User: The target is a thioredoxin domain-containing protein from Gallionellaceae, possibly just one domain: MAAGFAVGERAPSLPTKTLADVGGNFSKVTTYRQPDPRMYQYSVDQALLTGKPIVLEFATPGHCTNCDEQLQMLKAIMDKYQSKMIFIHIDEYENPQAYKAYQVMGDPWTFIIDKKGIVHFERAGRMLYGELDDAIKQTL

The starting binder is a 90-residue minibinder: GFDFSDIDFSKFKGVIPIPVMFTIAMKKIIKKGGSISSFRKVMKELKKEFEKNGFEIDDENFEIFLENFDIQSASQPDLLKMYEEFYKNQ

Predicted complex (target, then binder):
């Protein structure tokens, strides 16, 4: 029973699929049926090089009822924070190595990584908008 | 230098995201059989090419990104091979 990556540790850096990598084909980055391009602009390694805080959302729709609702909530919160943070959705089907690197054993799983690349927050399971909003404010 | 004549600028608009530039630059280095040490040079040449074609790049974020990549690449001698394998499996 491995937990996610520990708060205070350096976030693992690895390439993950982006829309640029796949010529804009959403089916090559996620199984989510209502993808938002804002969630697939950065690879995890690229995002860590920007010096911006990151919300990293592990979720595989179709295997996880809560994952659809979590991703809809993520789209809503991006409207508030997209100028200050990078948002990345990782789908296990398309990026299984990222699940390994972050030791994600279930969906959904949320990490918030600060501007220095250190995990500030992690949470296994569904989050409400207000919970994620509070966690983001503590990272900014 | 690196050849950017194959870029279709009609696909782009406004501010060019750094990930778009990253993917173009990295694939050019891989195709030429180049070295990861060329990355900063290729990115700067690519930035100038986009600017000549009327596009903007966020200069501060661009330099921060390049500085961080220089640090990363200095400590990872297999980095180019990792990207080559990653793109091959797309």
């Amino acid at each position: 029973m491995a937990a996610g990556f520990a708060v205070g540790e350096r976030a693992p850096s690895l390439p993950t699929k982006t829309l640029a990598d796949v010529g804009g084909n959403f089916s090559k980055v996620t199984t989510y049926r209502q993808p938002d391009p804002r969630m697939y602009q950065y690879s995890v390694d690229q995002a860590l090089l920007t010096g911006k805080p990151i919300v990293l959302e592990f979720a595989t729709p179709g295997h996880c009822t809560n994952c659809d609702e979590q991703l809809q909530m993520l789209k809503a919160i991006m409207d508030k924070y997209q100028s200050k943070m990078i948002f990345i959705h990782i789908d296990e089907y398309e990026n299984p190595q990222a699940y390994k690197a972050y030791q994600v054993m279930g969906d959904p799983w949320t990490f918030i990584i600060d501007k220095k690349g250190i995990v500030h927050f992690e949470r296994a399971g569904r989050m409400l908008y207000g919970e994620l909003d509070d966690a983001i404010k503590q990272t900014l | 230098g690196f050849d950017f004549s194959d870029i279709d600028f009609s696909k782009f608009k406004g501010v060019i995201p750094i990930p778009v530039m990253f993917t173009i630059a990295m694939k050019k280095i891989i195709k030429k059989g180049g070295s990861i040490s060329s990355f900063r040079k290729v990115m700067k040449e690519l930035k100038k090419e986009f600017e000549k074609n009327g596009f903007e790049i966020d200069d501060e974020n661009f330099e921060i990104f390049l500085e961080n990549f220089d640090i990363q690449s200095a400590s990872q001698p297999d980095l180019l091979k990792m990207y080559e394998e990653f793109y091959k499996n797309q």

Where does it sit?

Model: Every structure and outcome here is computed, not measured. The binder's first and third helices lie against a target helix bearing Asp45, Gln46 and Leu49, beside the Gln41 and Tyr42 loop. Its fourth helix reaches the target's Asp45 and its Pro15 to Lys17 stretch.

User: The starting binder is our reference, the best so far. What does substituting Ile64 to His, in helix 3, do?

Model: It scores far below the reference. Ile64 only grazes the target's Leu49 and Thr50, and with histidine no reliable pose emerges. Such light contact doesn't explain the drop; perhaps a polar ring disturbs the binder's own packing.

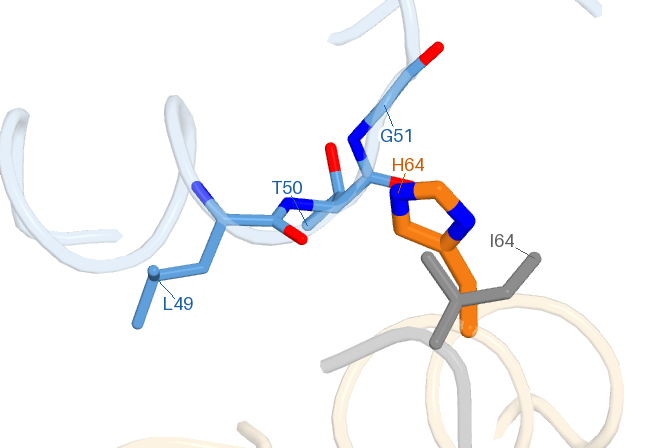
Ile64 to His near the target's Leu49, Thr50 and Gly51, with the old side chain gray, the new one orange and target residues blue. Here and below, any dashes link polar atoms that lie close in one sampled model; the text follows the consensus of the predictions, so the two can differ.

User: And Tyr87 to His, in helix 4?

Model: That scores below the reference. Tyr87 just brushes the target's Asp21, and the variant has no dependable placement, so the contacts leave the cause unclear.

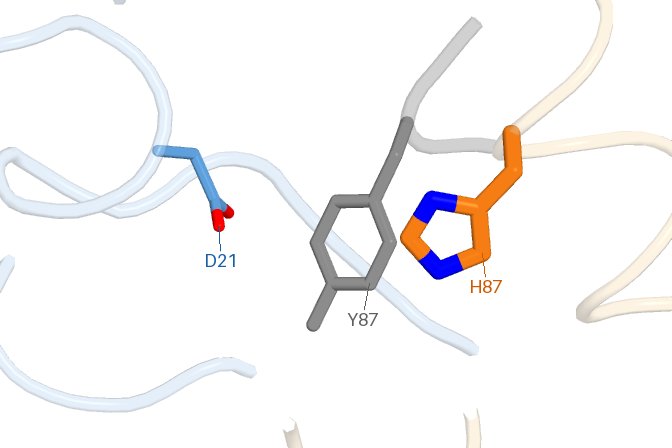
Tyr87 to His near the target's Asp21.

User: What about Phe22 to Glu, in helix 1?

Model: The score falls far below the reference. Phe22 rests against the target's Gln46, whereas the glutamate variant cannot be placed with confidence. A negative charge may be unwelcome so near the target's Asp45.

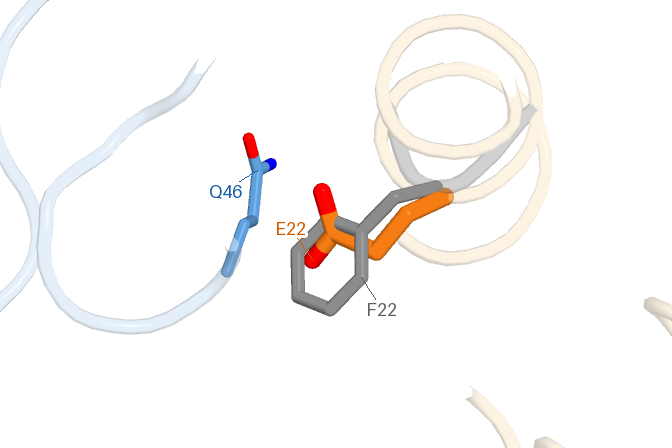
Phe22 to Glu by the target's Gln46, with the variant overlaid on the earlier pose.

User: Phe22 to Met?

Model: It scores about level with the reference, which stays. The binder shifts, and methionine touches the target's Asp45 and Leu49 instead of Gln46. Binder Pro19 moves from Gln41 and Tyr42 to Gln46, Gln72 and Gln76 reach the target's Ser13, and Thr23 loses its hydrogen bond to Asp21. The gains and losses seem to cancel.

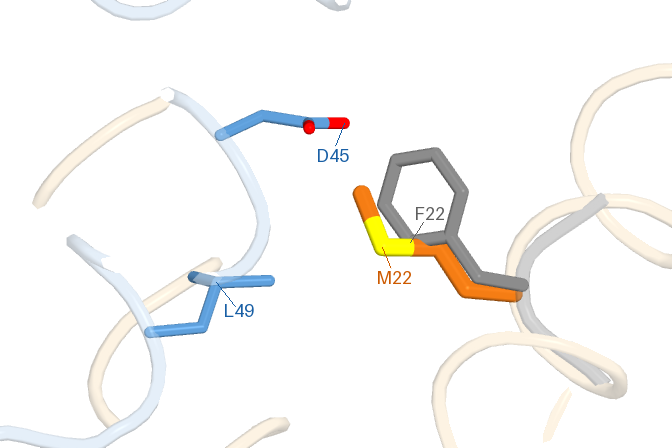
Phe22 to Met by the target's Asp45 and Leu49, with the old binder overlaid on the new pose.

User: How does Phe69 to His, in helix 3, fare?

Model: Far below the reference. Phe69 lies against the target's Leu49, and histidine leaves the pose uncertain. A smaller, polar ring is probably a poor partner for that hydrophobic side chain.

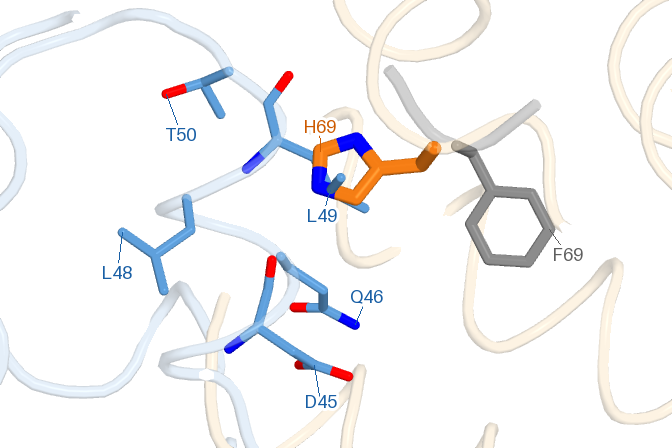
Phe69 to His near the target's Asp45, Gln46, Leu48, Leu49 and Thr50, overlaid on the earlier pose.

User: Phe65 to Asp, one turn away?

Model: This also scores far below the reference. Phe65 covers the target's Gln46 and Leu49; with aspartate, no convincing pose appears. Losing that cover and putting a charge beside leucine are both likely to be costly.

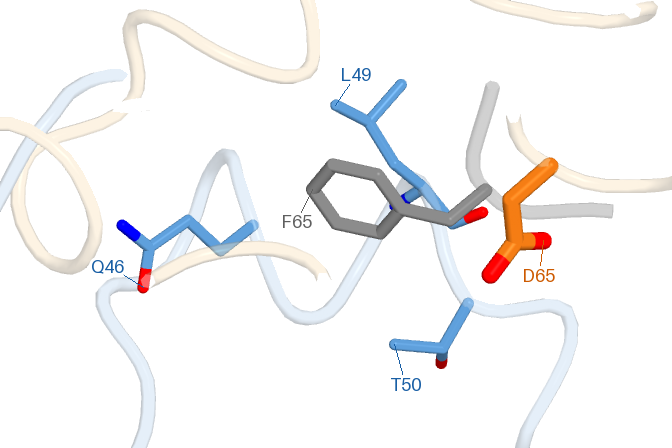
Phe65 to Asp near the target's Gln46, Leu49 and Thr50, overlaid on the earlier pose.

User: What happens with Ile16 to Glu, in a binder loop?

Model: It scores far above the reference and replaces it. Ile16 has no lasting target contact, but Glu16 lies against the target's Gln41 and Tyr42 and hydrogen-bonds through its backbone to Gln41. Binder Pro19 adds a backbone hydrogen bond to Gln46. Since both bonds use the backbone, the benefit may come from how the loop settles.

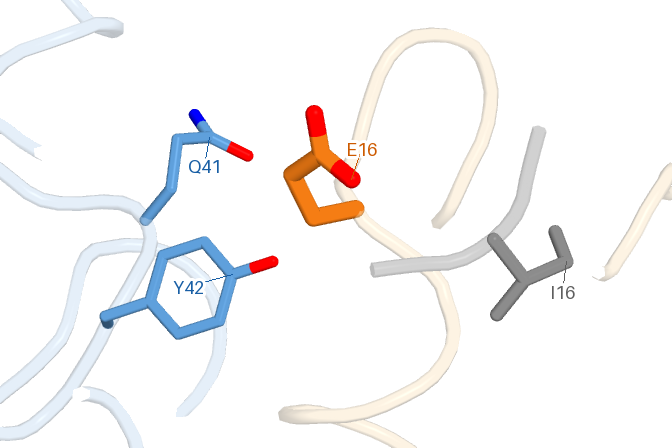
Ile16 to Glu by the target's Gln41 and Tyr42, with the old binder overlaid on the new pose.

User: With Glu16 carried forward, what about Phe65 to Trp?

Model: That round lands far below the reference. Tryptophan keeps phenylalanine's contacts, now the target's Gln46, Leu49 and Thr50, and adds Tyr42. Despite touching more, the double ring may be too bulky to sit well.

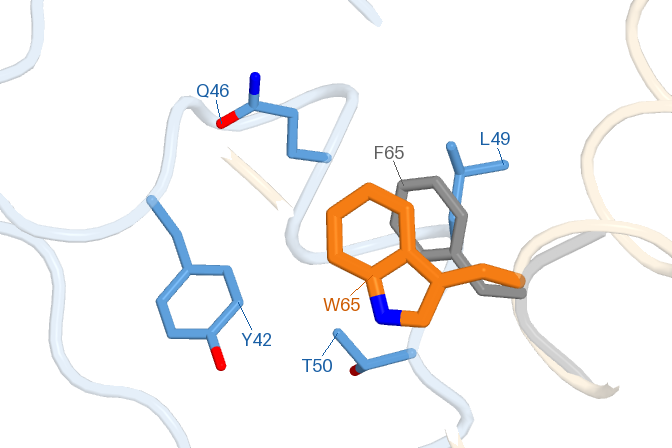
Phe65 to Trp by the target's Tyr42, Gln46, Leu49 and Thr50.

User: Phe69 to Ile?

Model: Isoleucine scores far below the reference. It still touches the target's Leu49, and binder Val20 gains contact with Ala20, so the contacts don't account for the result. Together with histidine, it suggests a need for both hydrophobicity and phenylalanine's broad, flat shape.

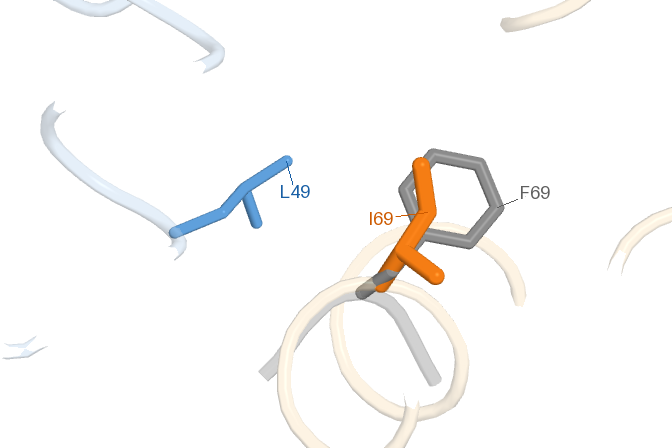
Phe69 to Ile against the target's Leu49.

User: And Pro19 to Asn, in helix 1?

Model: It comes in far below the reference. Asparagine keeps the backbone bond to the target's Gln46, rests against that residue and hydrogen-bonds to Gln41's backbone, but loses proline's packing on Gln41 and Tyr42. That packing, or proline's rigidity, may matter more than another polar bond.

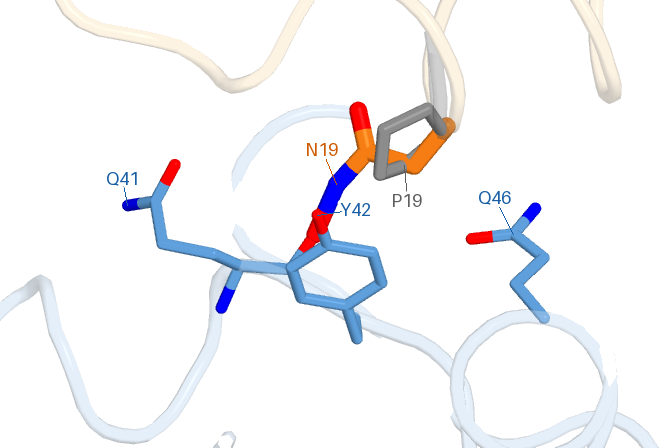
Pro19 to Asn by the target's Gln41, Tyr42 and Gln46.

User: Phe86 to Leu, in helix 4?

Model: The variant scores far below the reference. Leucine retains the contacts with the target's Pro15, Thr16 and Lys17 and adds Asp21. Elsewhere, binder Thr23 meets Ala20, while Pro19 loses its backbone bond to Gln46. That distant loss might contribute, but the local contacts offer no explanation.

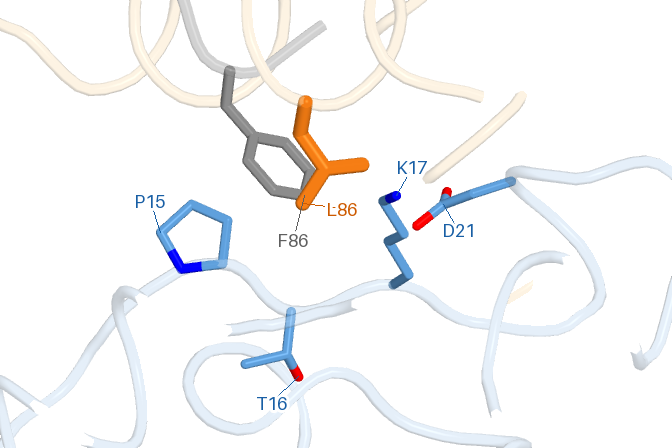
Phe86 to Leu by the target's Pro15, Thr16, Lys17 and Asp21.

User: What about Asn61 to Asp together with Ile71 to Lys, both in helix 3?

Model: The pair scores above the reference and takes its place. Neither original residue touches the target consistently. Asp61 forms a salt bridge with the target's Lys52, while Lys71 still has no steady partner. The charge pairing is a plausible cause, but neither substitution is tested alone.

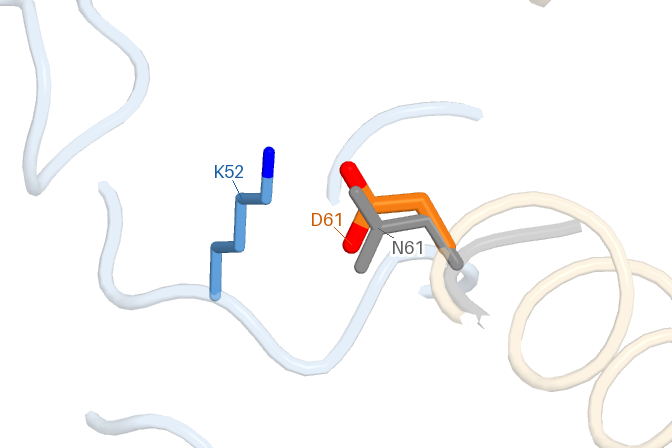
Asn61 to Asp by the target's Lys52.

User: Keeping both, how do Glu16 to Gln and Phe86 to Glu do together?

Model: They score about the same as the reference and aren't kept. Gln16 preserves glutamate's contacts, while Glu86 holds the target's Pro15 but lets go of Thr16 and Lys17. Binder Thr23 switches its hydrogen bond from Asp21 to Gln46, Pro19 leaves Gln41, and Gln90 stops packing against Asp21. The two effects can't be separated, but position 86 apparently need not be aromatic, despite the leucine result.

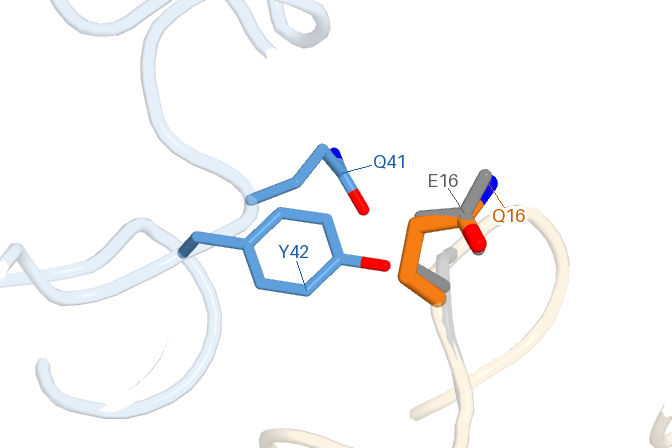
Glu16 to Gln by the target's Gln41 and Tyr42.

User: Phe22 to His?

Model: Histidine scores above the reference and is carried forward. It rests against the target's Gln46 as phenylalanine does, and adds a hydrogen bond to it. Binder Pro19 turns from Gln41 to Gln46, Thr23 trades Asp21 for Gln46, and Gln72 gains contact with Leu49. A ring that can hydrogen-bond, without glutamate's negative charge, seems to suit this amide.

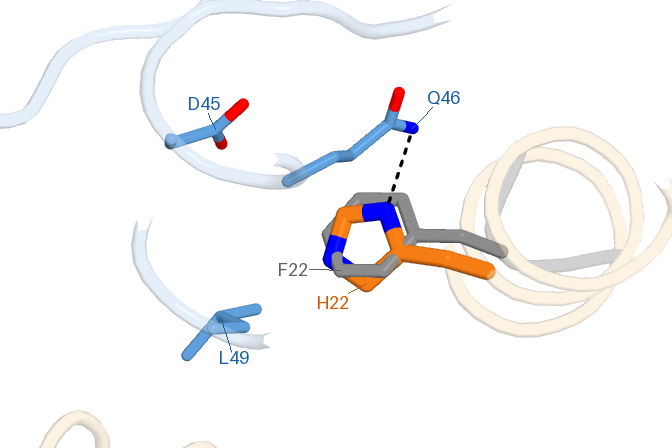
Phe22 to His by the target's Asp45, Gln46 and Leu49.

User: Phe65 to Tyr?

Model: It roughly ties with the reference, so phenylalanine stays. Tyrosine covers the same target residues, Gln46, Leu49 and Thr50, though the binder loses His22's bond to Gln46, Gln72's contact with Leu49 and Tyr83's with Pro15. Given aspartate and tryptophan, a single aromatic ring looks like the best fit.

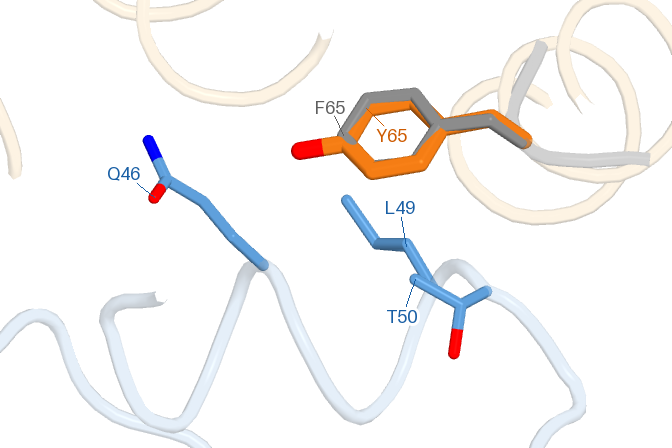
Phe65 to Tyr by the target's Gln46, Leu49 and Thr50.

User: And Glu16 to Lys?

Model: The score is essentially unchanged, and glutamate stays. Lysine makes the same backbone bond to the target's Gln41 and the same packing against Gln41 and Tyr42. Charge therefore seems unimportant; a long polar side chain, unbranched near the backbone, may be enough.

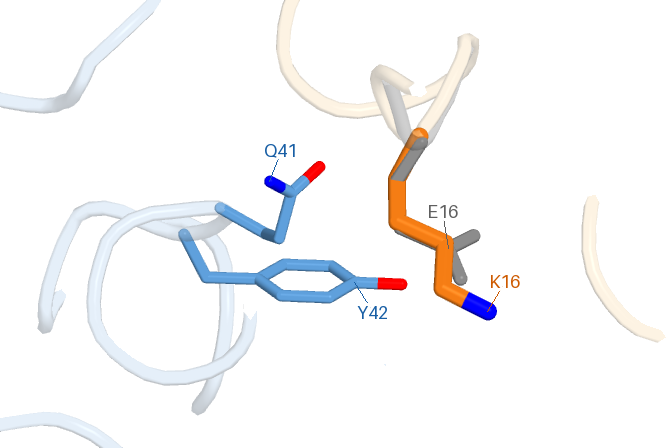
Glu16 to Lys by the target's Gln41 and Tyr42.

User: Which design is best overall?

Model: The one carrying Glu16, His22, Asp61 and Lys71. It scores far above the start, with a confidently predicted interface: GFDFSDIDFSKFKGVEPIPVMHTIAMKKIIKKGGSISSFRKVMKELKKEFEKNGFEIDDEDFEIFLENFDKQSASQPDLLKMYEEFYKNQ

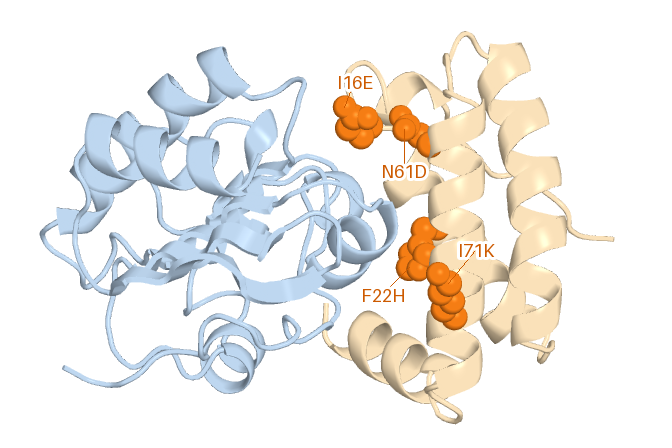
The final complex, with the target pale blue, the binder pale orange and side chains that differ from the start as orange spheres.

User: What does this target want from a binder?

Model: The predictions favor hydrophobic cover over the target's Leu49, from phenylalanine at binder position 69 and phenylalanine or tyrosine at 65. They favor hydrogen bonds to the target's Gln46 from binder His22, Thr23 and the backbone of Pro19. Beside the target's Gln41 and Tyr42, they favor proline at 19 and a long polar residue at 16, whatever its charge.

At the edges, binder Asp61 pairs with Lys52, though its benefit is seen only alongside Lys71. Binder Tyr83 hydrogen-bonds to Asp45 and Asn68 to Leu49's backbone, both untested by substitution, while Phe86 covers Pro15 to Lys17.

The predictions argue against negative charge at binder positions 22 and 65, tryptophan at 65, histidine at 64, 69 or 87, isoleucine at 69, asparagine at 19 and leucine at 86. Touching more target residues does not by itself improve predicted binding.